# Reading a minibinder's interface with coproporphyrinogen oxidase

The starting design was a 73-residue minibinder that laid one strand and two helices against coproporphyrinogen oxidase from Gammaproteobacteria. All structures and binding effects described here were computed, not measured.

Target sequence: MNISDRQNYISKIFKDVHKNIFDQIKMFEDKSKIQDDVWHKKELGNGNSVVIDDGNFFDKAGINFSSISGKSLPESSVGNKSKSMGLPFFATGVSVVFHPKNPHIPTAHLNVRYFCTYKKNQVFEEWFGGGFDLTPYILDEEDCKRWHKGAKDVCGLVDDNFYKVSKKNCDDYFYIPHRKEHRGIGGIFYEKKKFKQVDQGLSFSQKVAESFIENYVQIVNKQKSKKYNKEEKKFQRFRRGRYVEFNLTYDRGTLFGLQSGGRIESILMSLPNEVEWHYKFDEKLTHEQQKLYDVLKKPKNWTDDV

Starting binder: MDEDSKVLRIRFPRLNDGDEKSRKEFLKQIRRFLKNIAQDEDSDDDEEFIKRFKERAKRLYRALDRILRKSKK

Folding the sequences together gives this model.
Amino acid sequence: MNISDRQNYISKIFKDVHKNIFDQIKMFEDKSKIQDDVWHKKELGNGNSVVIDDGNFFDKAGINFSSISGKSLPESSVGNKSKSMGLPFFATGVSVVFHPKNPHIPTAHLNVRYFCTYKKNQVFEEWFGGGFDLTPYILDEEDCKRWHKGAKDVCGLVDDNFYKVSKKNCDDYFYIPHRKEHRGIGGIFYEKKKFKQVDQGLSFSQKVAESFIENYVQIVNKQKSKKYNKEEKKFQRFRRGRYVEFNLTYDRGTLFGLQSGGRIESILMSLPNEVEWHYKFDEKLTHEQQKLYDVLKKPKNWTDDV
Amino acid sequence: MDEDSKVLRIRFPRLNDGDEKSRKEFLKQIRRFLKNIAQDEDSDDDEEFIKRFKERAKRLYRALDRILRKSKK
């Protein structure tokens, strides 16, 4: 299989992930509110961006597939000094964010991606990255257990420790130090994961995305009929202020995008469309809000009984 | 006193691909958000995490300011 055929094979897997996720959520939203943009940019690649902004069901949603190549992998893409820095590269993957209107339905985020670099038209290094996390505004412990049970089960396909490591990585990454709290109830996060065969990593990435969307849809179906009031919506906007605070000040991809000016659309997709931001929150929390804060301050082990 | 100074409500405008006006407006709202963080006088700057948070916001605010000036071209 030549390089082009291999790239097409790999990106087709992520294209199918994108389609499956979109197909599972599109019935919740009015078709007229969905912007579906297939793009192609010469010498960069192609993709498919599905965006909902101020819809009937979603305040904001983004489902993005991309398949891109470049002549030189930038340092910012690999984090630390890497043997792959400066080499020709191929990257493909799916990025998802859901910000529903109903505060009973959590915000959710997914990323699954593949990277490789080349020397003399041969794969030099290749790896996978990804994960998902959940940001509820009203705590439902059954939903959190379902979320983490799905995460643990899919990570078990790698080995018995992968969930434990990936959960810790997720909790560490989505922490807000100056607030002493986490962005949400976490999930999994893994970087530069290597597999003995590329098909193992592709299958794992598909299973991660399937776990994400299947469990999210179950949460949506449970919560979507619950009514909410102005105070619950106000608290959602306040928590979304914390979400934006994290994304703009701590998220590595967002920092690079803002400083370079080249990744603005990715930044915009991830943000909720409206926030109510308080630097210093001085209102008394309700019993329900306190229950959520307790979990945000000290991440739980959601899978002990399972 | 004006209680509005304690709460900031921001709507990020819809971004249309290729529309520089909406892109500029969105970036102005992000800059407004970052400015509010960087200039908050009510925080205790003695806490290291708060200090680092404000410094990060200042850097992002300056970077965004440069982007907005360059977008004239």
């Amino acid at each position: 299989m030549n390089i082009s055929d291999r790239q097409n094979y790999i990106s087709k897997i992520f294209k199918d992930v994108h389609k499956n996720i979109f197909d599972q959520i599109k019935m919740f939203e009015d078709k007229s509110k969905i912007q579906d943009d297939v793009w192609h940019k010469k010498e960069l690649g192609n993709g498919n961006s599905v965006v909902i902004d101020d819809g009937n069901f979603f305040d904001k949603a983004g489902i993005n597939f991309s398949s891109i190549s470049g002549k030189s992998l930038p340092e910012s893409s690999v984090g630390n000094k890497s043997k792959s820095m400066g080499l020709p590269f191929f990257a493909t993957g799916v990025s998802v964010v859901f910000h529903p209107k109903n505060p009973h339905i959590p915000t959710a985020h997914l990323n699954v991606r593949y990277f490789c670099t080349y020397k003399k038209n041969q794969v030099f290094e290749e790896w996978f990255g990804g994960g998902f996390d959940l940001t509820p505004y009203i705590l439902d412990e059954e939903d959190c257990k379902r979320w983490h049970k799905g995460a643990k089960d899919v990570c078990g396909l790698v080995d018995d420790n992968f969930y434990k490591v990936s959960k810790k990585n997720c909790d560490d990454y989505f922490y807000i130090p100056h607030r002493k709290e986490h962005r949400g109830i976490g999930g999994i996060f893994y970087e530069k994961k290597k597999f003995k065969q590329v098909d193992q990593g592709l299958s794992f990435s598909q299973k991660v995305a399937e776990s994400f969307i299947e469990n999210y849809v179950q949460i949506v179906n449970k919560q979507k009929s619950k009514k909410y009031n102005k105070e619950e919506k106000k608290f959602q906007r306040f928590r979304r202020g914390r979400y934006v605070e994290f994304n703009l000040t701590y998220d590595r991809g967002t920092l690079f995008g803002l400083q370079s000016g080249g990744r603005i659309e990715s930044i915009l997709m991830s943000l909720p469309n409206e926030v109510e931001w308080h630097y210093k929150f001085d209102e008394k929390l309700t019993h329900e809000q306190q229950k959520l804060y307790d979990v945000l301050k000290k991440p739980k082990n959601w899978t002990d009984d399972v | 006193m004006d209680e509005d100074s304690k709460v900031l409500r921001i709507r990020f405008p819809r971004l249309n691909d290729g529309d520089e006006k909406s892109r500029k407006e969105f970036l102005k709202q992000i800059r407004r958000f970052l400015k509010n963080i960087a200039q908050d006088e009510d925080s205790d700057d003695d806490e290291e995490f708060i200090k680092r948070f404000k410094e990060r916001a200042k850097r992002l605010y300056r970077a965004l300011d440069r982007i907005l000036r360059k977008s004239k071209k």

The binder's strand and following loop paired with the target through backbone hydrogen bonds, joining binder Leu8, Ile10 and Phe12 to target Trp277, Val275 and Asn273. Its first helix covered a hydrophobic surface that included target Val244, Leu248, Ile264 and Leu268, while its second reached target Pro177, His178, Thr249 and Tyr250.

Each variant was made from, and compared with, the incumbent, meaning the best design so far. Mutations always refer to the binder.

## 1. R9Q+L34P

Binder Arg9, on the strand, formed a salt bridge with target Glu274 but lay against the like-charged target Arg237. Binder Leu34, in the first helix, rested on target Leu248. R9Q+L34P was worth a look, because it severely impaired predicted binding.

No reliable bound arrangement emerged, so there were no new contacts to inspect. Proline lacks the backbone hydrogen that a helix needs and may have distorted this one, although neither mutation was tested alone.

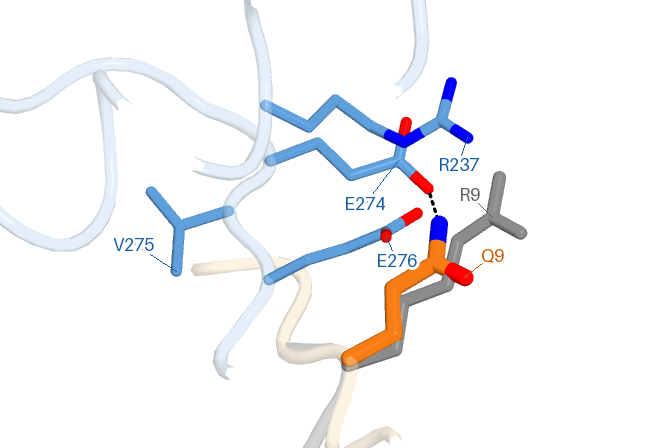
R9Q near target Arg237, Glu274, Val275 and Glu276, with the old side chain gray, the new one orange and target residues blue. Only one of the repeated predictions is pictured each time, with dashes for its possible hydrogen bonds; a bond that most other predictions lack is treated as absent in the text.

## 2. S43I+I50L

Binder Ser43, in a loop, grazed target Tyr279, and binder Ile50, in the second helix, grazed target His178 and Tyr279. The complex bearing S43I+I50L was predicted to be about as tight as the incumbent's.

Binder Ile43 settled against target His178, while Leu50 found no lasting partner. Gains and losses elsewhere may have cancelled out, and the starting design remained the incumbent.

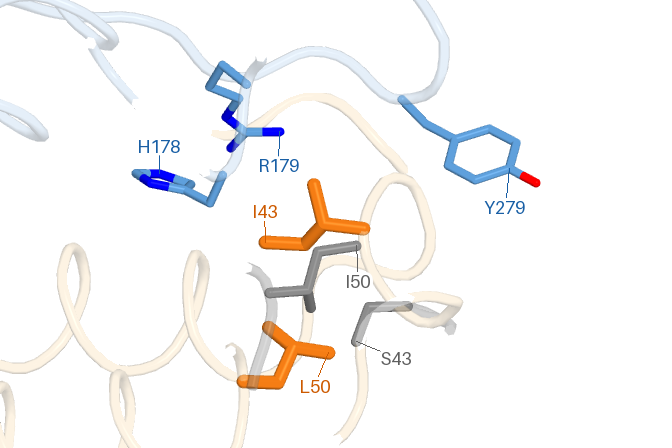
S43I+I50L with target His178, Arg179 and Tyr279.

## 3. F49D

Binder Phe49, in the second helix, lay against target Pro177 and His178. F49D appeared beneficial to predicted binding and was carried forward.

The aspartate kept both contacts and added a salt bridge to target Lys180. This patch probably had more use for a complementary charge than for an aromatic ring. Elsewhere, binder Arg14 gained a salt bridge to target Asp54.

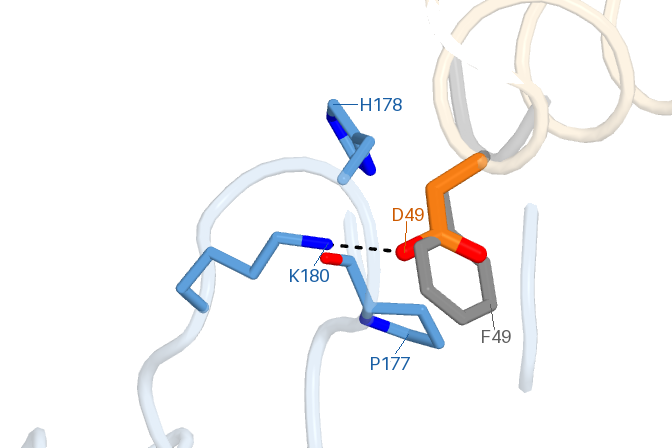
F49D with target Pro177, His178 and Lys180.

## 4. N16H+D17P

In the loop after the strand, binder Asn16 brushed target Gln35, and binder Asp17 sat near the like-charged target Asp37. For this binder, N16H+D17P was predicted to help binding, and both mutations were kept.

Binder His16 and the backbone of binder Leu15 now hydrogen-bonded to target Gln35, while binder Pro17 nestled against target Gln35, Asp37 and Val51. Less repulsion, new hydrogen bonds and a stiffer loop could all have contributed, so the credit belonged to the pair.

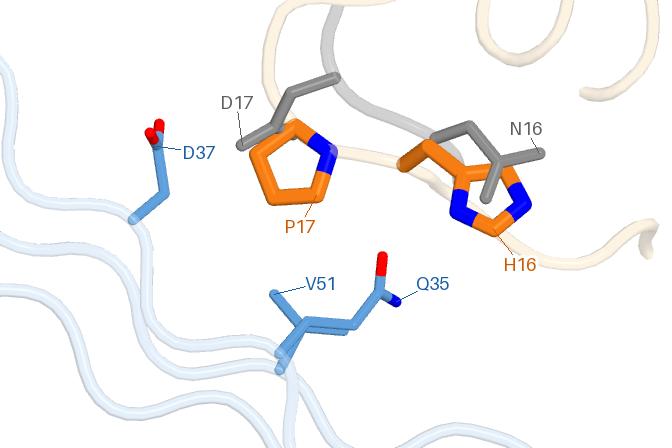
N16H+D17P with target Gln35, Asp37 and Val51.

## 5. I37V

Binder Ile37, in the first helix, leaned on target Trp277. I37V was informative because it left predicted binding essentially unmoved.

Valine still reached the tryptophan, suggesting that isoleucine's extra carbon added little. The incumbent stood.

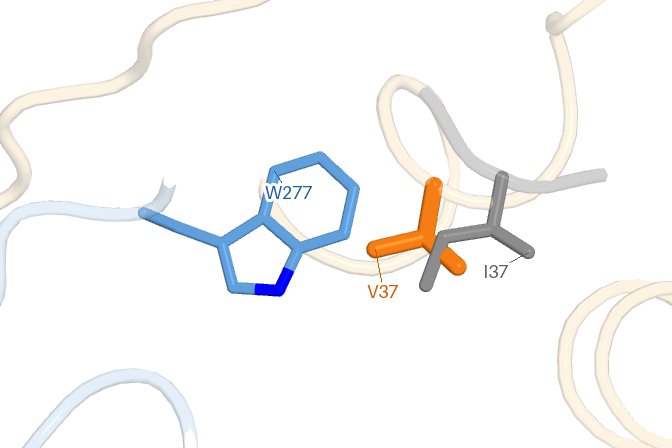
I37V beside target Trp277.

## 6. L27R

Binder Leu27, also in the first helix, packed against target Ile264. The complex bearing L27R was predicted to be looser than the incumbent's, and the mutation was dropped.

Arginine made only glancing contact with that isoleucine. The likely cost was trading a snug hydrophobic contact for a charged group that prefers water.

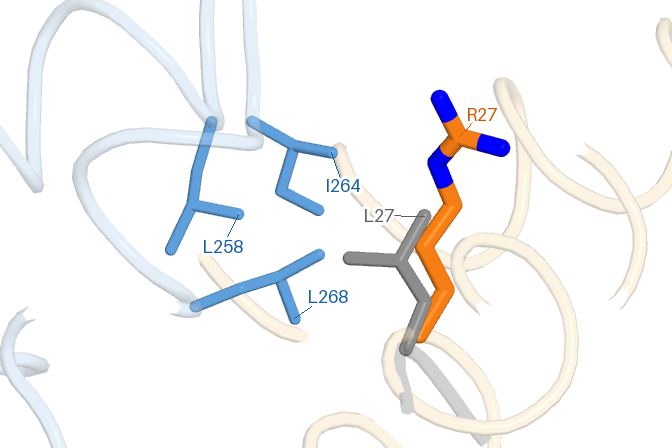
L27R with target Leu258, Ile264 and Leu268.

## 7. D4L+L34Q

Binder Asp4, near the amino terminus, skimmed target Tyr279, and in this incumbent binder Leu34 only brushed target Thr249. D4L+L34Q appeared highly detrimental to modelled binding and was discarded.

Neither new side chain held on to the target, and binder Leu15 and His16 lost their hydrogen bonds to target Gln35. The faint original contacts hardly explained so large a loss. Binder Leu34 may have supported the helix's hydrophobic packing, which would also fit variant 1, but both variants carried a second mutation.

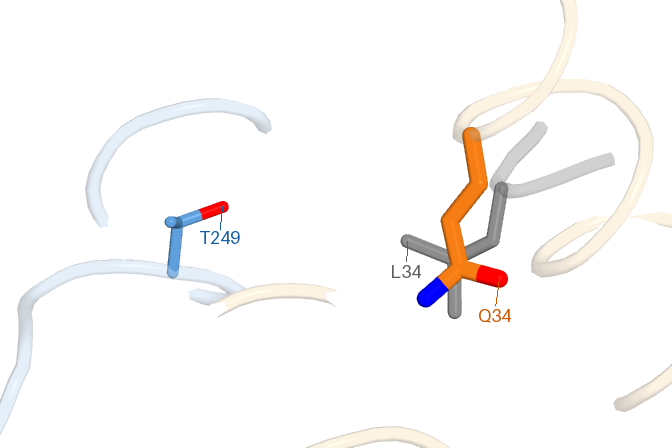
L34Q beside target Thr249.

## 8. D40E

Binder Asp40, in the loop between the helices, hydrogen-bonded to target Tyr279. For this binder, D40E was computed to be binding-neutral and was not adopted.

The longer glutamate lay against the tyrosine instead, apparently an even exchange for the hydrogen bond.

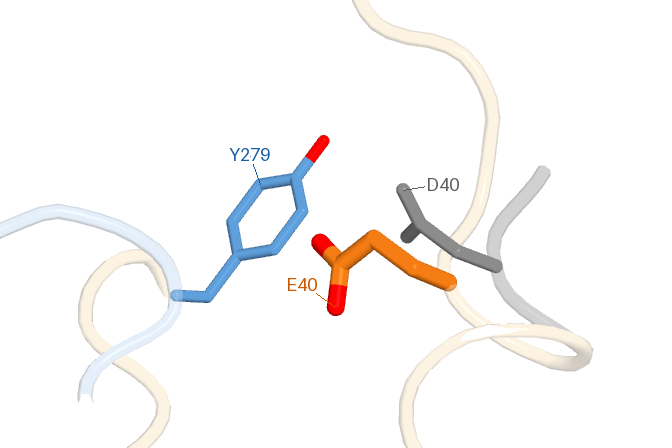
D40E beside target Tyr279.

## 9. D2E+F12Y+R23F

Binder Asp2 had no stable target contact. Binder Phe12 sat against target Val244, Asn273 and Val275, and binder Arg23, in the first helix, touched target Ile264. D2E+F12Y+R23F merited attention because it impaired predicted binding, leaving the incumbent in place.

Binder Tyr12 kept its backbone hydrogen bond to target Asn273 but left the two valines for target Leu268, which binder Phe23 also contacted. The added hydroxyl may have suited the nonpolar valine site poorly, though the three mutations were not separated.

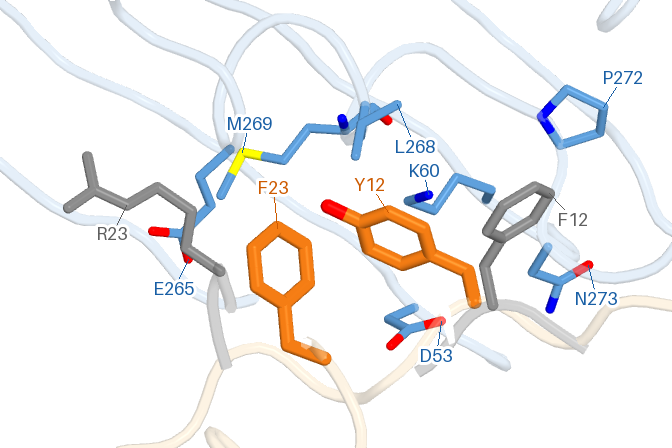
F12Y+R23F with target residues including Leu268, Met269, Pro272 and Asn273.

## 10. R9K+F26Y+L60T

Binder Arg9 touched target Arg237 and Glu276 and bridged to target Glu274. Binder Phe26, in the first helix, met target Leu268 and Leu271, while binder Leu60, in the second, met target Thr249, Leu255 and Leu258. The complex bearing R9K+F26Y+L60T was predicted to be tighter, making this variant the incumbent.

Binder Lys9 retained only target Glu276, shedding both the salt bridge and the like-charge contact. Binder Tyr26 stayed on target Leu268 and hydrogen-bonded to target Lys60. Binder Thr60 packed against target Leu248 and hydrogen-bonded to its backbone. Both new hydroxyl-bearing residues thus found partners, a plausible source of the gain, although no mutation was isolated.

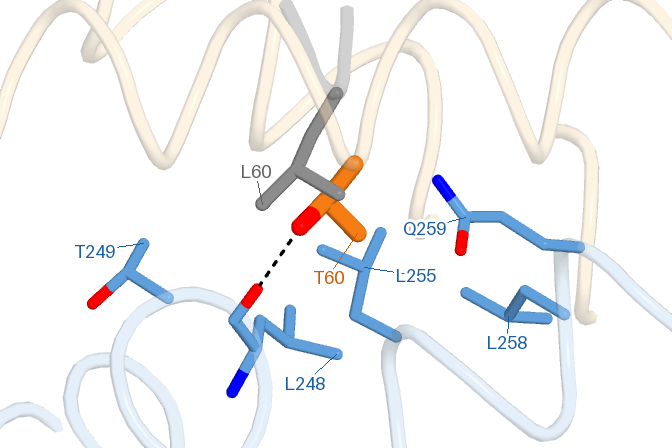
L60T with target Leu248, Thr249, Leu255, Leu258 and Gln259.

## 11. R14Y+S43F

Binder Arg14, in the loop after the strand, hydrogen-bonded to the backbone of target Asp53 and formed a salt bridge with target Asp54. Binder Ser43 had no consistent partner. R14Y+S43F appeared detrimental to predicted binding and was set aside.

Binder Tyr14 lay against target Val51, Asp53 and Met269, and binder Phe43 against target His178 and Arg179. However, target Asp54 lost its salt bridges to binder positions 11 and 14, which may have outweighed the added packing.

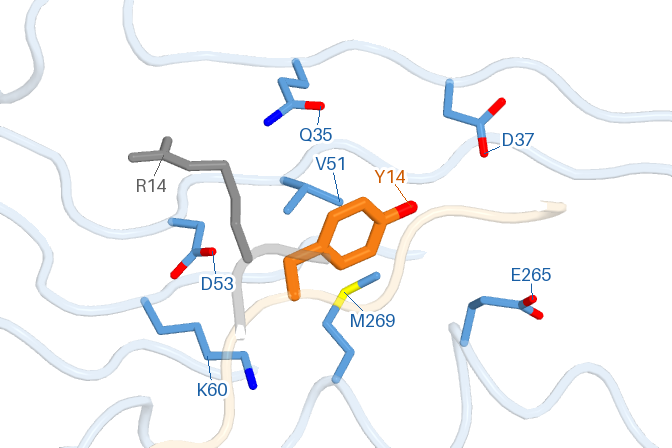
R14Y, with the old binder laid onto the new pose, near target residues including Val51, Asp53 and Met269.

## 12. R14Y

Here binder Arg14, the partner of target Asp53 and Asp54, was changed alone. For this binder, R14Y was predicted to hinder binding, so the arginine stayed.

The tyrosine packed as before and hydrogen-bonded to target Asp37, yet both salt bridges to target Asp54 vanished again. This mutation was sufficient for a loss, probably because the acidic patch favored a positive charge.

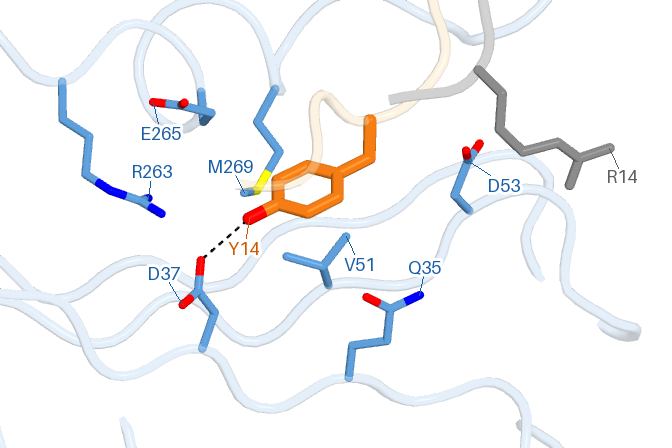
R14Y, with the old binder laid onto the new pose, near target residues including Asp37, Val51, Asp53 and Met269.

## 13. L8F

Binder Leu8, on the strand, met target Trp277 through both packing and a backbone hydrogen bond. L8F was instructive because it made little difference to predicted binding, and it was not retained.

Phenylalanine preserved both interactions. Backbone pairing probably mattered more here than the choice between these two hydrophobic side chains.

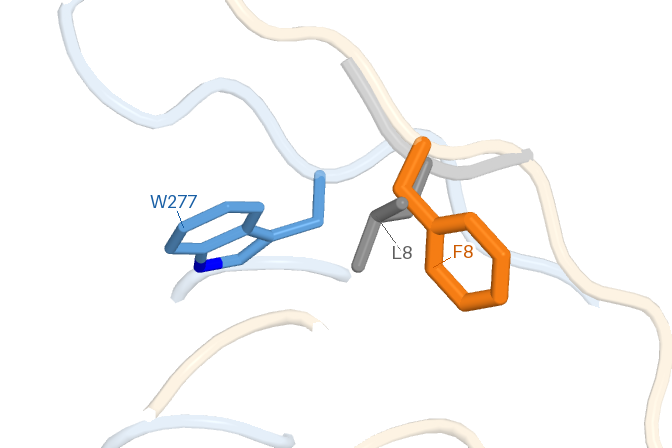
L8F beside target Trp277.

## 14. L8F+A63M

Binder Leu8 paired with target Trp277, while binder Ala63, in the second helix, touched target Leu258. The complex bearing L8F+A63M was predicted to be about as tight as that of the incumbent, which kept its place.

Binder Phe8 behaved as before, and binder Met63 reached target Gln259 instead of Leu258. The larger side chain seemingly just exchanged one contact for another.

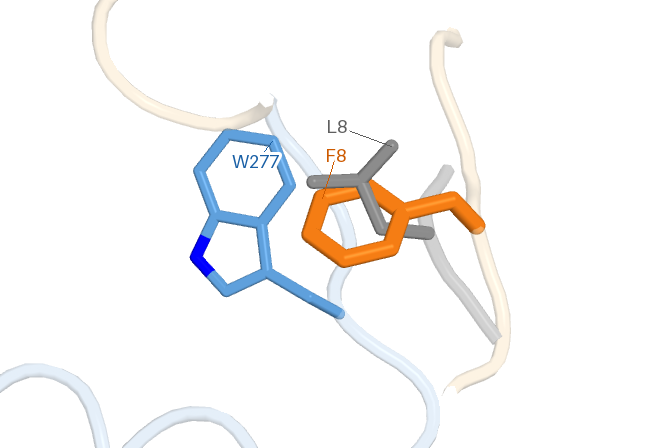
L8F with target Trp277.

## What the predictions favor

The best design carried R9K+N16H+D17P+F26Y+F49D+L60T and was predicted to bind far better than the start.

Final binder: MDEDSKVLKIRFPRLHPGDEKSRKEYLKQIRRFLKNIAQDEDSDDDEEDIKRFKERAKRTYRALDRILRKSKK

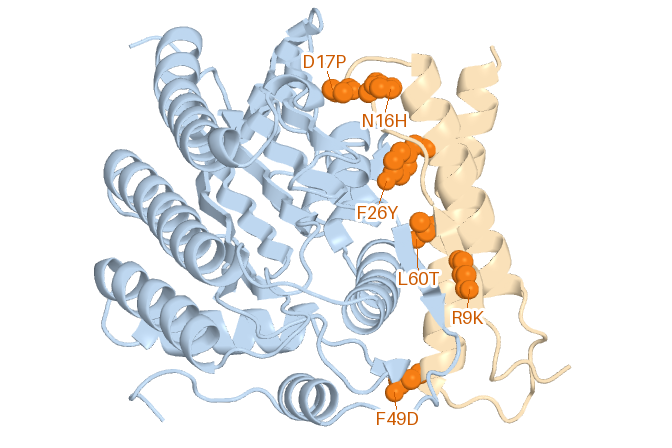
The whole final complex, with the target pale blue, the binder pale orange and side chains that differ from the start as orange spheres.

The predictions favor a binder whose backbone at positions 6, 8, 10 and 12 pairs with target Tyr279, Trp277, Val275 and Asn273. Beside that strand, hydrophobic binder residues Phe12, Leu27, Ile30, Phe33, Leu34 and Phe53 cover the target's helices.

Around this core, they favor polar groups with specific partners: a positive binder residue 14 for target Asp54, and an acidic residue 49 for target Lys180. Hydrogen-bonding side chains at binder positions 16, 26 and 60, proline at 17 and lysine at 9 were favored too, though only tested in combinations. The substitutions tried at binder positions 8, 37, 40, 50 and 63 made little predicted difference.

The clearest changes to avoid are arginine at binder position 27 and tyrosine at 14. Evidence from combined mutations also argues against proline or glutamine at 34, and against pairing tyrosine at 12 with phenylalanine at 23.